# Substitutions in a minibinder for a GrpB family protein

The target is a GrpB family protein.

Target sequence: MKFLSPDKYQQHCNARFDYYLIQVGRLLPTARVEHVGSSSIPGTISKGDLDILVGVEAHELEASVRVLLTLGFQEKKNTLRTRELCMLESTSEDVAFQVVAIGSEFECFLGFRDRLRAFPDLVIQYNELKKSCEGLSHDEYREKKSTFIEHVLTQALIG

Starting binder sequence: DIRDRVARRLQREMRRRMNGGGEDAIAEVDRVVRRIVRRYEDFEDEDEDFNYLRRIVTRYFLFSR

The predicted pose of the binder on its target:
Amino acid sequence: MKFLSPDKYQQHCNARFDYYLIQVGRLLPTARVEHVGSSSIPGTISKGDLDILVGVEAHELEASVRVLLTLGFQEKKNTLRTRELCMLESTSEDVAFQVVAIGSEFECFLGFRDRLRAFPDLVIQYNELKKSCEGLSHDEYREKKSTFIEHVLTQALIG
Amino acid sequence: DIRDRVARRLQREMRRRMNGGGEDAIAEVDRVVRRIVRRYEDFEDEDEDFNYLRRIVTRYFLFSR
Repeated sequence: MKFLSPDKYQQHCNARFDYYLIQVGRLLPTARVEHVGSSSIPGTISKGDLDILVGVEAHELEASVRVLLTLGFQEKKNTLRTRELCMLESTSEDVAFQVVAIGSEFECFLGFRDRLRAFPDLVIQYNELKKSCEGLSHDEYREKKSTFIEHVLTQALIG
Repeated sequence: DIRDRVARRLQREMRRRMNGGGEDAIAEVDRVVRRIVRRYEDFEDEDEDFNYLRRIVTRYFLFSR
């Protein structure tokens, strides 16, 4: 794994998010569109990928996915897919849609983002984890990351 | 930590199962995790250990980028 400093990638990711915010808003005007993942968290090192959460009502999820495919995205293979979750990836750039049912357990992308935005010490810890994974495989990074994310999401707020 | 070692084994097993096809992944995750928790005597609280391992496997797949 190799990670970029935020000044190398976040301005570009912000610009691409603004583009997709407009495109998705035109196609799905009631959808909740949120910048999530490392590129949405100031100070975070990253591979430079962009993650976008698209929150819809559960009964609208399948139709919403079909609409988003028209933006040059495809369903990600070999991962979780449920009636409340569909992960899409762009065929042309390093951008993903996390299409989730509003109110489902899959809104956890928002919780993770919000905690790291609120607690700079967690960003420091996340960056240290990422640096410790340089030279490791992507799967090894995913394993360590999953433990950190679970810790962040279950940590009681103190004070 | 025993839970972390079990979590890594689960993540690898679920990765292999999902490479075999896109089926109802949540039901499969729940089934596999519950079987593992019942198999390991070191887990004292079946429901709490189930929920933890399920979340760890889910996080692995959701935050895959």

All structures and binding outcomes here are predictions from modeled complexes, not measurements.

## Step 1

Problem: The parent, meaning the best design so far, is the starting binder. Its Ala25, in helix 2, rests against target Leu80. Does aspartate in place of Ala25 make a better binder?

Solution: No, it is predicted to be no different, so the parent stays. Aspartate keeps Leu80 and adds hydrogen bonds to target Arg81, while binder Leu62 loses target Met87. These changes may cancel.

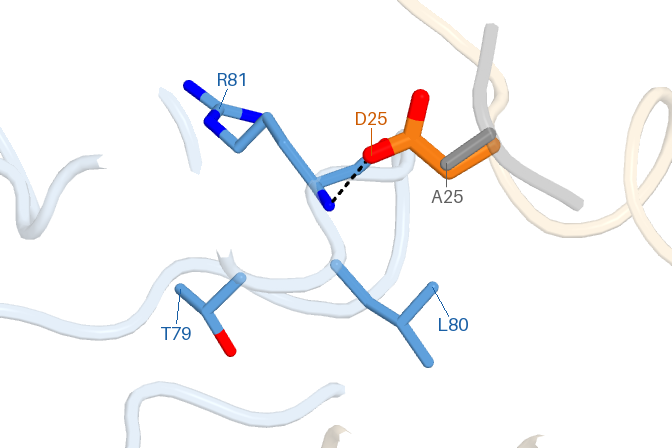
Aspartate in place of Ala25 near target Thr79, Leu80 and Arg81, with the old side chain gray, the new one orange and target residues blue. Only one of the repeated predictions is pictured each time, with dashes for its possible hydrogen bonds; the description keeps to bonds found in a majority of the models.

## Step 2

Problem: Binder Leu62, in helix 3, nestles among target Leu85, Met87, Phe106 and Phe109. Is phenylalanine in place of Leu62 a good or bad idea?

Solution: A bad idea: predicted binding drops sharply, and the parent stays. No reliable binding arrangement emerges. The rigid ring is probably too bulky for this hydrophobic pocket.

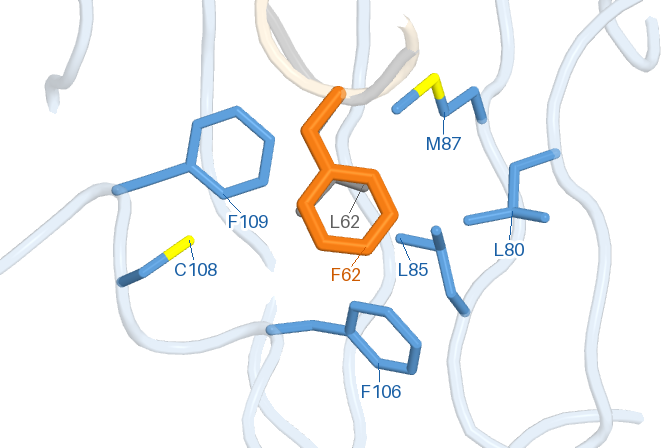
Phenylalanine in place of Leu62, with target Leu85, Met87, Phe106 and Phe109.

## Step 3

Problem: In binder helix 3, Arg55 forms a salt bridge with target Glu150, and Tyr60 lies against target Arg142 and Glu143. How would valine in place of Arg55, with phenylalanine in place of Tyr60, change the interaction?

Solution: They would greatly weaken it in the prediction, so neither is kept. The complex cannot be modeled with confidence. Removing a charge and a hydroxyl may suit this polar surface poorly, but their effects cannot be separated.

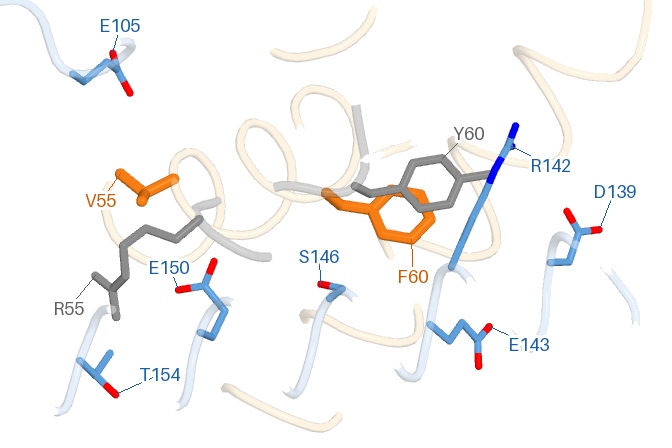
Valine in place of Arg55 and phenylalanine in place of Tyr60, with target Arg142, Glu143 and Glu150.

## Step 4

Problem: Binder Met14, in helix 1, has no consistent target contact. With phenylalanine in place of Met14, do we lose affinity?

Solution: No, we gain predicted affinity, and this becomes the parent. Phenylalanine makes no consistent contact either, so the contacts do not explain the gain.

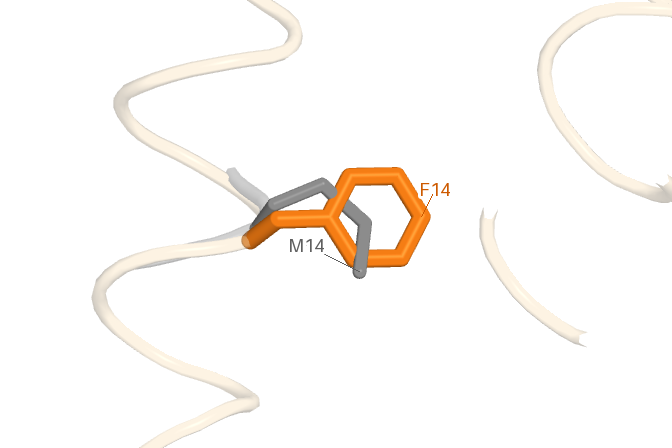
Phenylalanine in place of Met14, with no target residue close enough to draw.

## Step 5

Problem: In the binder's tail, Phe63 sits among target Cys108, Phe109, Phe112 and Ile149, while Arg65 forms salt bridges with target Asp49, Asp51 and Asp94. Valine in place of both Phe63 and Arg65 would impair recognition. True?

Solution: True, predicted recognition is severely impaired, and the parent stays. Val63 moves toward target Arg142, Lys145 and Ser146, and Val65 toward target Lys47, His138 and Tyr141. Abandoning the hydrophobic pocket and acidic cluster together probably unseats the tail.

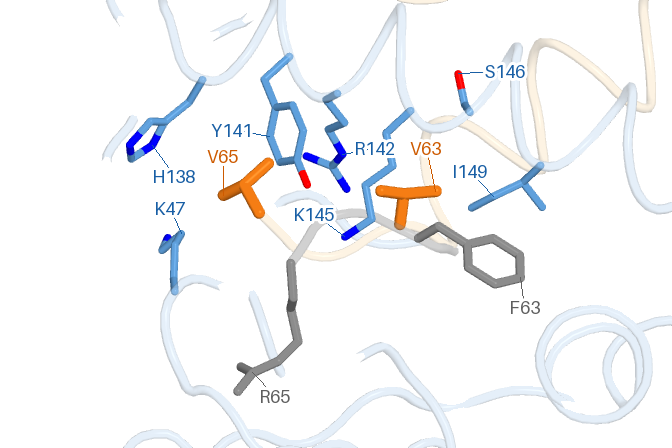
Valines in place of Phe63 and Arg65, with target Lys47, His138, Tyr141, Arg142 and Lys145.

## Step 6

Problem: Binder Arg15, in helix 1, pairs with target Asp139, and binder Phe63 occupies its hydrophobic pocket. What would you expect from lysine in place of Arg15 and arginine in place of Phe63?

Solution: Expect roughly unchanged binding, so the parent stays. Lys15 loses Asp139, and Arg63 touches only target Lys145 and Ile149. The binder shifts, however, bringing its Phe14, Arg17 and Asn19 against target Leu80, Arg81 and Glu75, respectively, which may compensate.

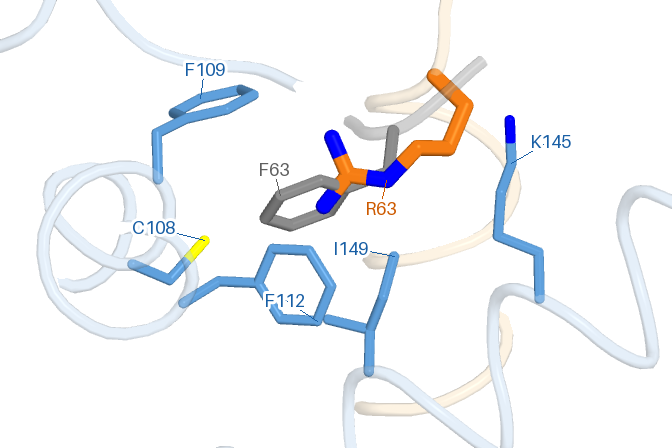
Arginine in place of Phe63, with target Phe109, Phe112, Lys145 and Ile149.

## Step 7

Problem: Binder Asp24, in helix 2, makes no lasting target contact. Does glutamate in place of Asp24 make a better binder?

Solution: No, a worse one by prediction, and the parent stays. Glutamate also makes no lasting contact, leaving the loss unexplained.

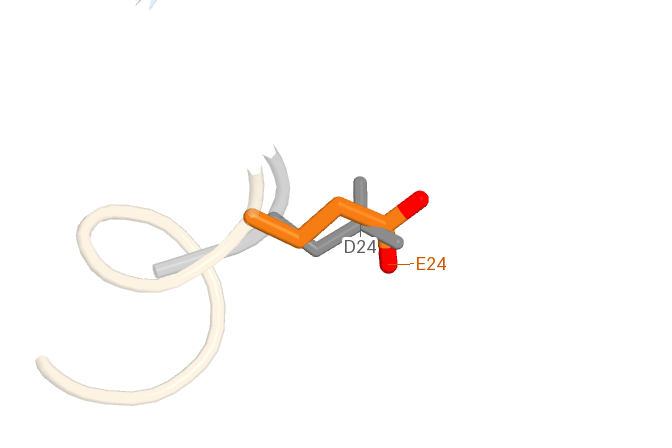
Glutamate in place of Asp24, with no target residue within drawing range.

## Step 8

Problem: Binder Arg54, in helix 3, forms a salt bridge with target Glu105. Is serine in place of Arg54 a good or bad idea?

Solution: A good idea: predicted affinity rises, making this the parent. Serine has no stable target contact, and binder Arg8 releases target Glu143 and Thr147. Meanwhile, binder Phe14 meets target Leu80, and binder Arg17 and Asn19 meet target Arg81. Removing the long side chain may let helix 1 settle against this loop.

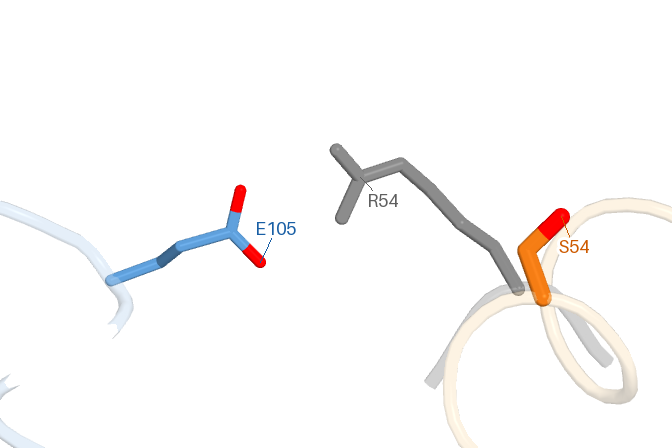
Serine in place of Arg54, with target Glu105.

## Step 9

Problem: Binder Phe14 now leans on target Leu80. How would proline in place of Phe14 change the interaction?

Solution: It is predicted to weaken it greatly, so the parent stays. The Leu80 contact disappears, but the larger problem is probably that proline, lacking a backbone amide hydrogen, disrupts helix 1.

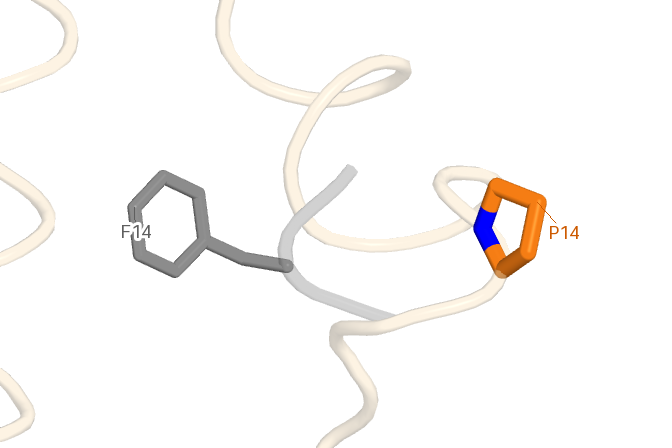
Proline in place of Phe14, with the old binder overlaid on the new pose and no target residue close enough to draw.

## Step 10

Problem: Binder Arg59, in helix 3, touches target Ser146, Ile149 and Leu153 and pairs with Glu150. In the binder's tail, Ser64 hydrogen-bonds to target Lys76. With tyrosine in place of Arg59 and aspartate in place of Ser64, do we lose affinity?

Solution: No, predicted affinity improves, and both enter the parent. Tyr59 gives up the salt bridge but lies against all those neighbors plus target Cys108. Asp64 forms a salt bridge with Lys76 and a backbone hydrogen bond to target His138. Broader packing and charge pairing could each contribute.

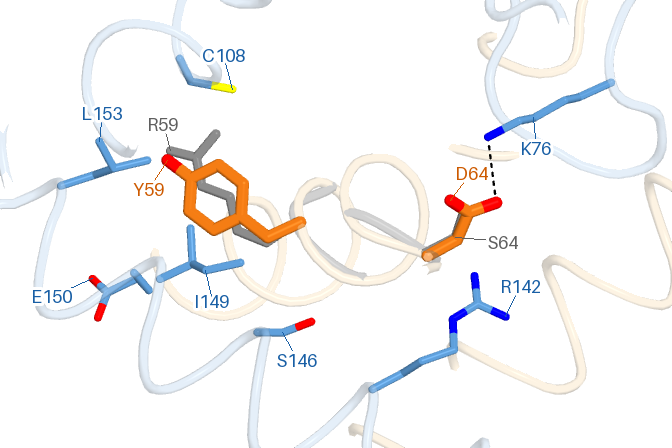
Tyrosine in place of Arg59 and aspartate in place of Ser64, with target Lys76, Cys108, Ile149, Glu150 and Leu153.

## Step 11

Problem: Binder Arg17, in helix 1, bonds backbone to backbone with target Arg81, touches Thr82 and pairs with Glu105. Histidine in place of Arg17 would impair recognition. True?

Solution: Not true; predicted recognition stays steady, and the parent is retained. Histidine keeps the Arg81 and Thr82 contacts without the salt bridge, suggesting that this charge pair is dispensable.

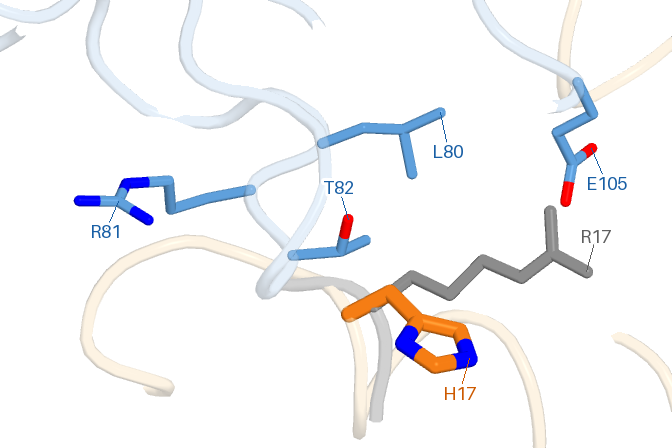
Histidine in place of Arg17, with target Arg81, Thr82 and Glu105.

## Step 12

Problem: Binder Ile36, in helix 2, grazes target Glu143, while binder Phe63 fills the pocket beside target Phe109 and Phe112. What would you expect from leucine in place of Ile36 and isoleucine in place of Phe63?

Solution: Expect weaker binding, so neither is kept. Leu36 presses against Glu143, but Ile63 retains only target Lys145 and Ile149, and binder contacts around target Asn78 rearrange. The vacated pocket may matter, although neither substitution is isolated and arginine at 63 is tolerated in step 6.

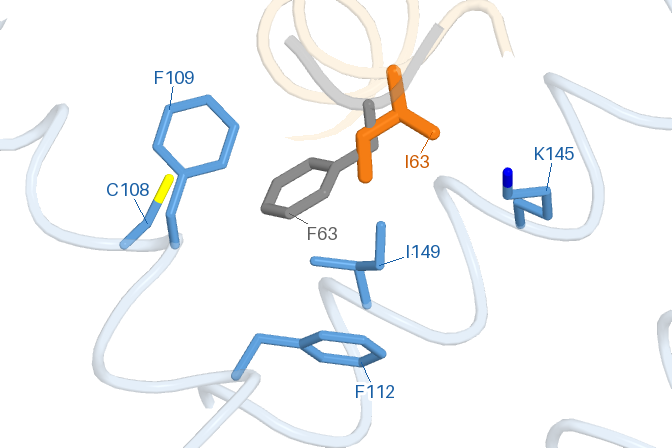
Isoleucine in place of Phe63, with target Phe109, Phe112, Lys145 and Ile149.

## Step 13

Problem: In binder helix 3, Asn51 has no consistent target contact, and Thr58 brushes target Leu80 and Glu105. Do aspartate in place of Asn51 and isoleucine in place of Thr58 make a better binder?

Solution: No, predicted binding is about the same, and the parent stays. Both positions remain peripheral, which probably explains the tolerance, though binder Leu62 loses touch with target Leu80.

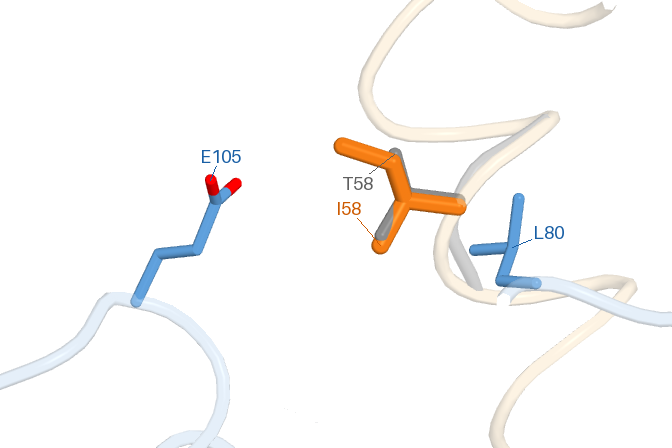
Isoleucine in place of Thr58, with target Leu80 and Glu105.

## Step 14

Problem: Binder Phe14 touches target Leu80, and binder Asn19, in the loop after helix 1, bonds backbone to backbone with target Arg81. Is serine in place of Phe14, with glutamine in place of Asn19, a good or bad idea?

Solution: Neither, really. Predicted binding holds steady, and the parent stays. Ser14 loses Leu80, while Gln19 keeps the backbone bond and also reaches target Thr82. Either this compensates or the ring is no longer essential.

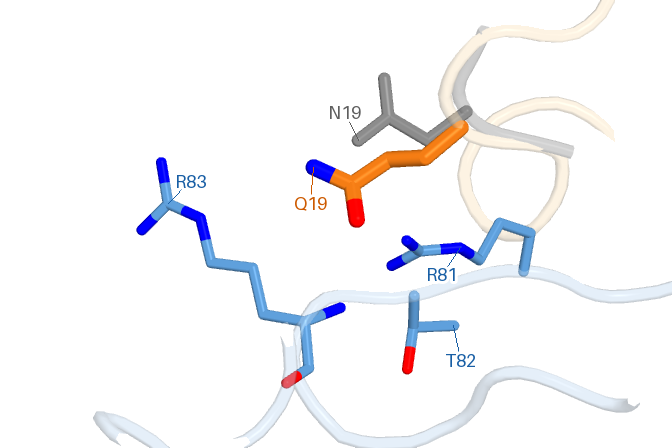
Glutamine in place of Asn19, with target Arg81, Thr82 and Arg83.

## Step 15

Problem: Binder Asp24 now just skims target Asn78. How would asparagine in place of Asp24 change the interaction?

Solution: It likely would not change predicted binding, so the parent stays. Similarly sized asparagine keeps the glancing contact. Given glutamate's result in step 7, length may matter more here than charge.

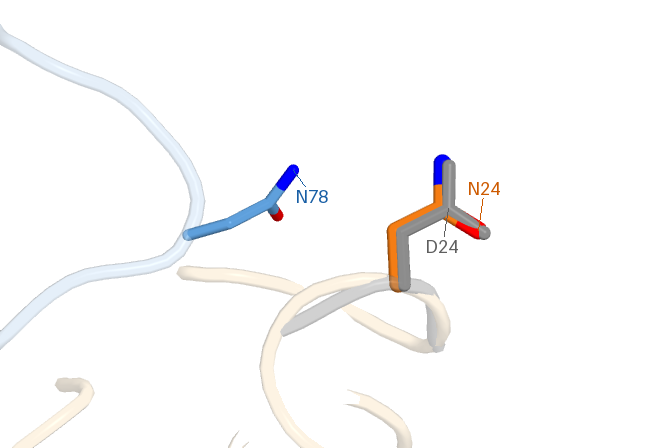
Asparagine in place of Asp24, with target Asn78.

## Step 16

Problem: Binder Met18, in helix 1, lies along target Asn78, Thr79 and Leu80. With glutamine in place of Met18, do we lose affinity?

Solution: No, predicted affinity is kept, as is the parent. Glutamine hydrogen-bonds to the Thr79 backbone and touches target Arg81, while binder Arg17 releases Arg81 and Thr82. This loop seems to accept polar contacts in exchange for hydrophobic ones.

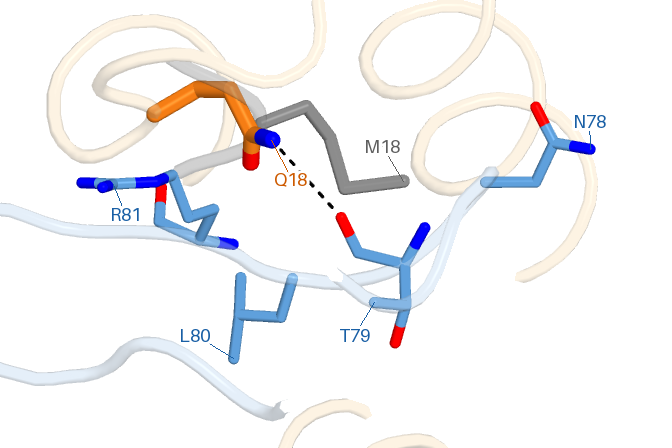
Glutamine in place of Met18, with target Asn78, Thr79, Leu80 and Arg81.

## Step 17

Problem: In binder helix 3, Ile56 touches target Ser146 and Glu150, and Tyr59 spans those residues plus Cys108, Ile149 and Leu153. Alanine in place of Ile56, with arginine in place of Tyr59, would impair recognition. True?

Solution: True, predicted recognition suffers, and the parent stays. Arg59 regains its Glu150 salt bridge but loses Cys108, and both positions lose Ser146. As in step 10, packing seems more valuable than this charge pair, though position 59 never changes alone.

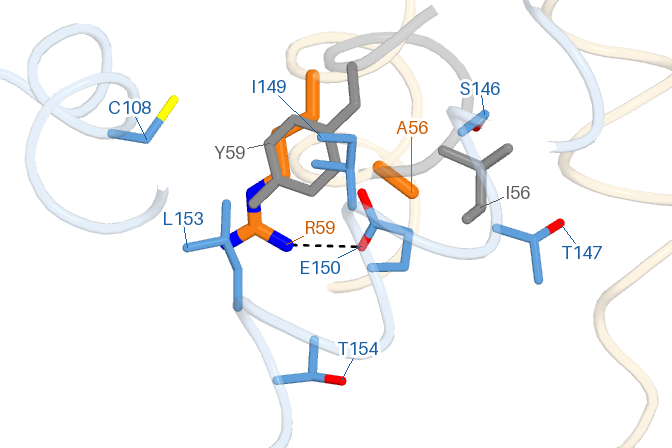
Alanine in place of Ile56 and arginine in place of Tyr59, with target Cys108, Ser146, Ile149, Glu150 and Leu153.

## Step 18

Problem: Binder Leu62 sits among target Leu80, Leu85, Met87, Phe106 and Phe109. What would you expect from valine in place of Leu62?

Solution: Expect roughly unchanged binding, so the parent stays. Valine loses both target leucines but keeps the rest, and binder Phe61 gains a backbone hydrogen bond to target Thr79. The pocket apparently tolerates a smaller side chain better than a larger one.

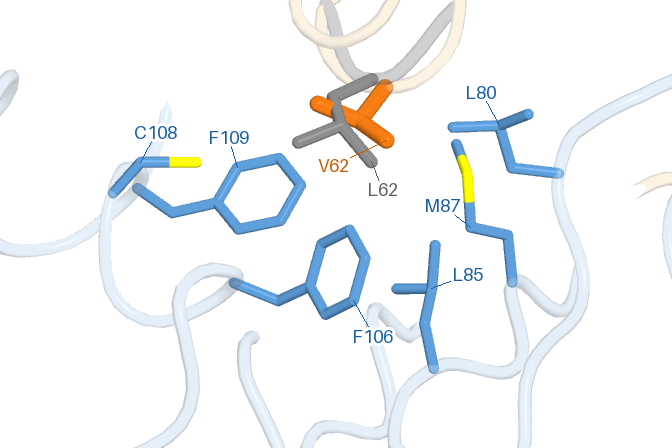
Valine in place of Leu62, with target Leu80, Leu85, Met87, Phe106 and Phe109.

## The best design and what the target wants

The best design comes from step 10 and carries Phe14, Ser54, Tyr59 and Asp64. It is predicted to bind far better than the starting binder, with a confidently modeled interface.

Final binder sequence: DIRDRVARRLQREFRRRMNGGGEDAIAEVDRVVRRIVRRYEDFEDEDEDFNYLSRIVTYYFLFDR

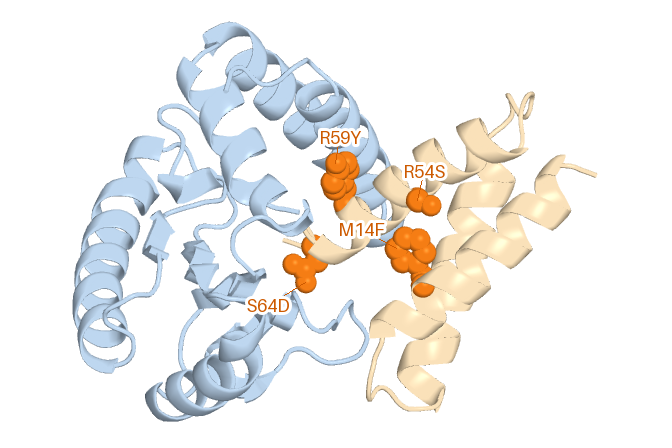
The whole final complex, with the target pale blue, the binder pale orange and side chains that differ from the start as orange spheres.

The predictions favor an interface carried by the binder's helix 3 and tail. Position 62 suits leucine or valine, facing target Met87, Phe106 and Phe109. Phenylalanine at 63 reaches target Phe109 and Phe112, where the replacements tried do not. Tyrosine at 59, along target Ile149 and Leu153, is favored together with aspartate at 64, opposite target Lys76. Binder Arg65 complements the target's aspartate cluster, and binder Arg55 and Tyr60 suit the polar face from target Asp139 to Glu150, though none of these is tested alone.

Serine is favored over arginine at binder position 54, while positions 17 to 19 accept varied side chains against the target loop around Leu80. The predictions argue against proline at 14, glutamate at 24, phenylalanine at 62, and stripping the side-chain contacts from 55 and 60 together or from 63 and 65 together.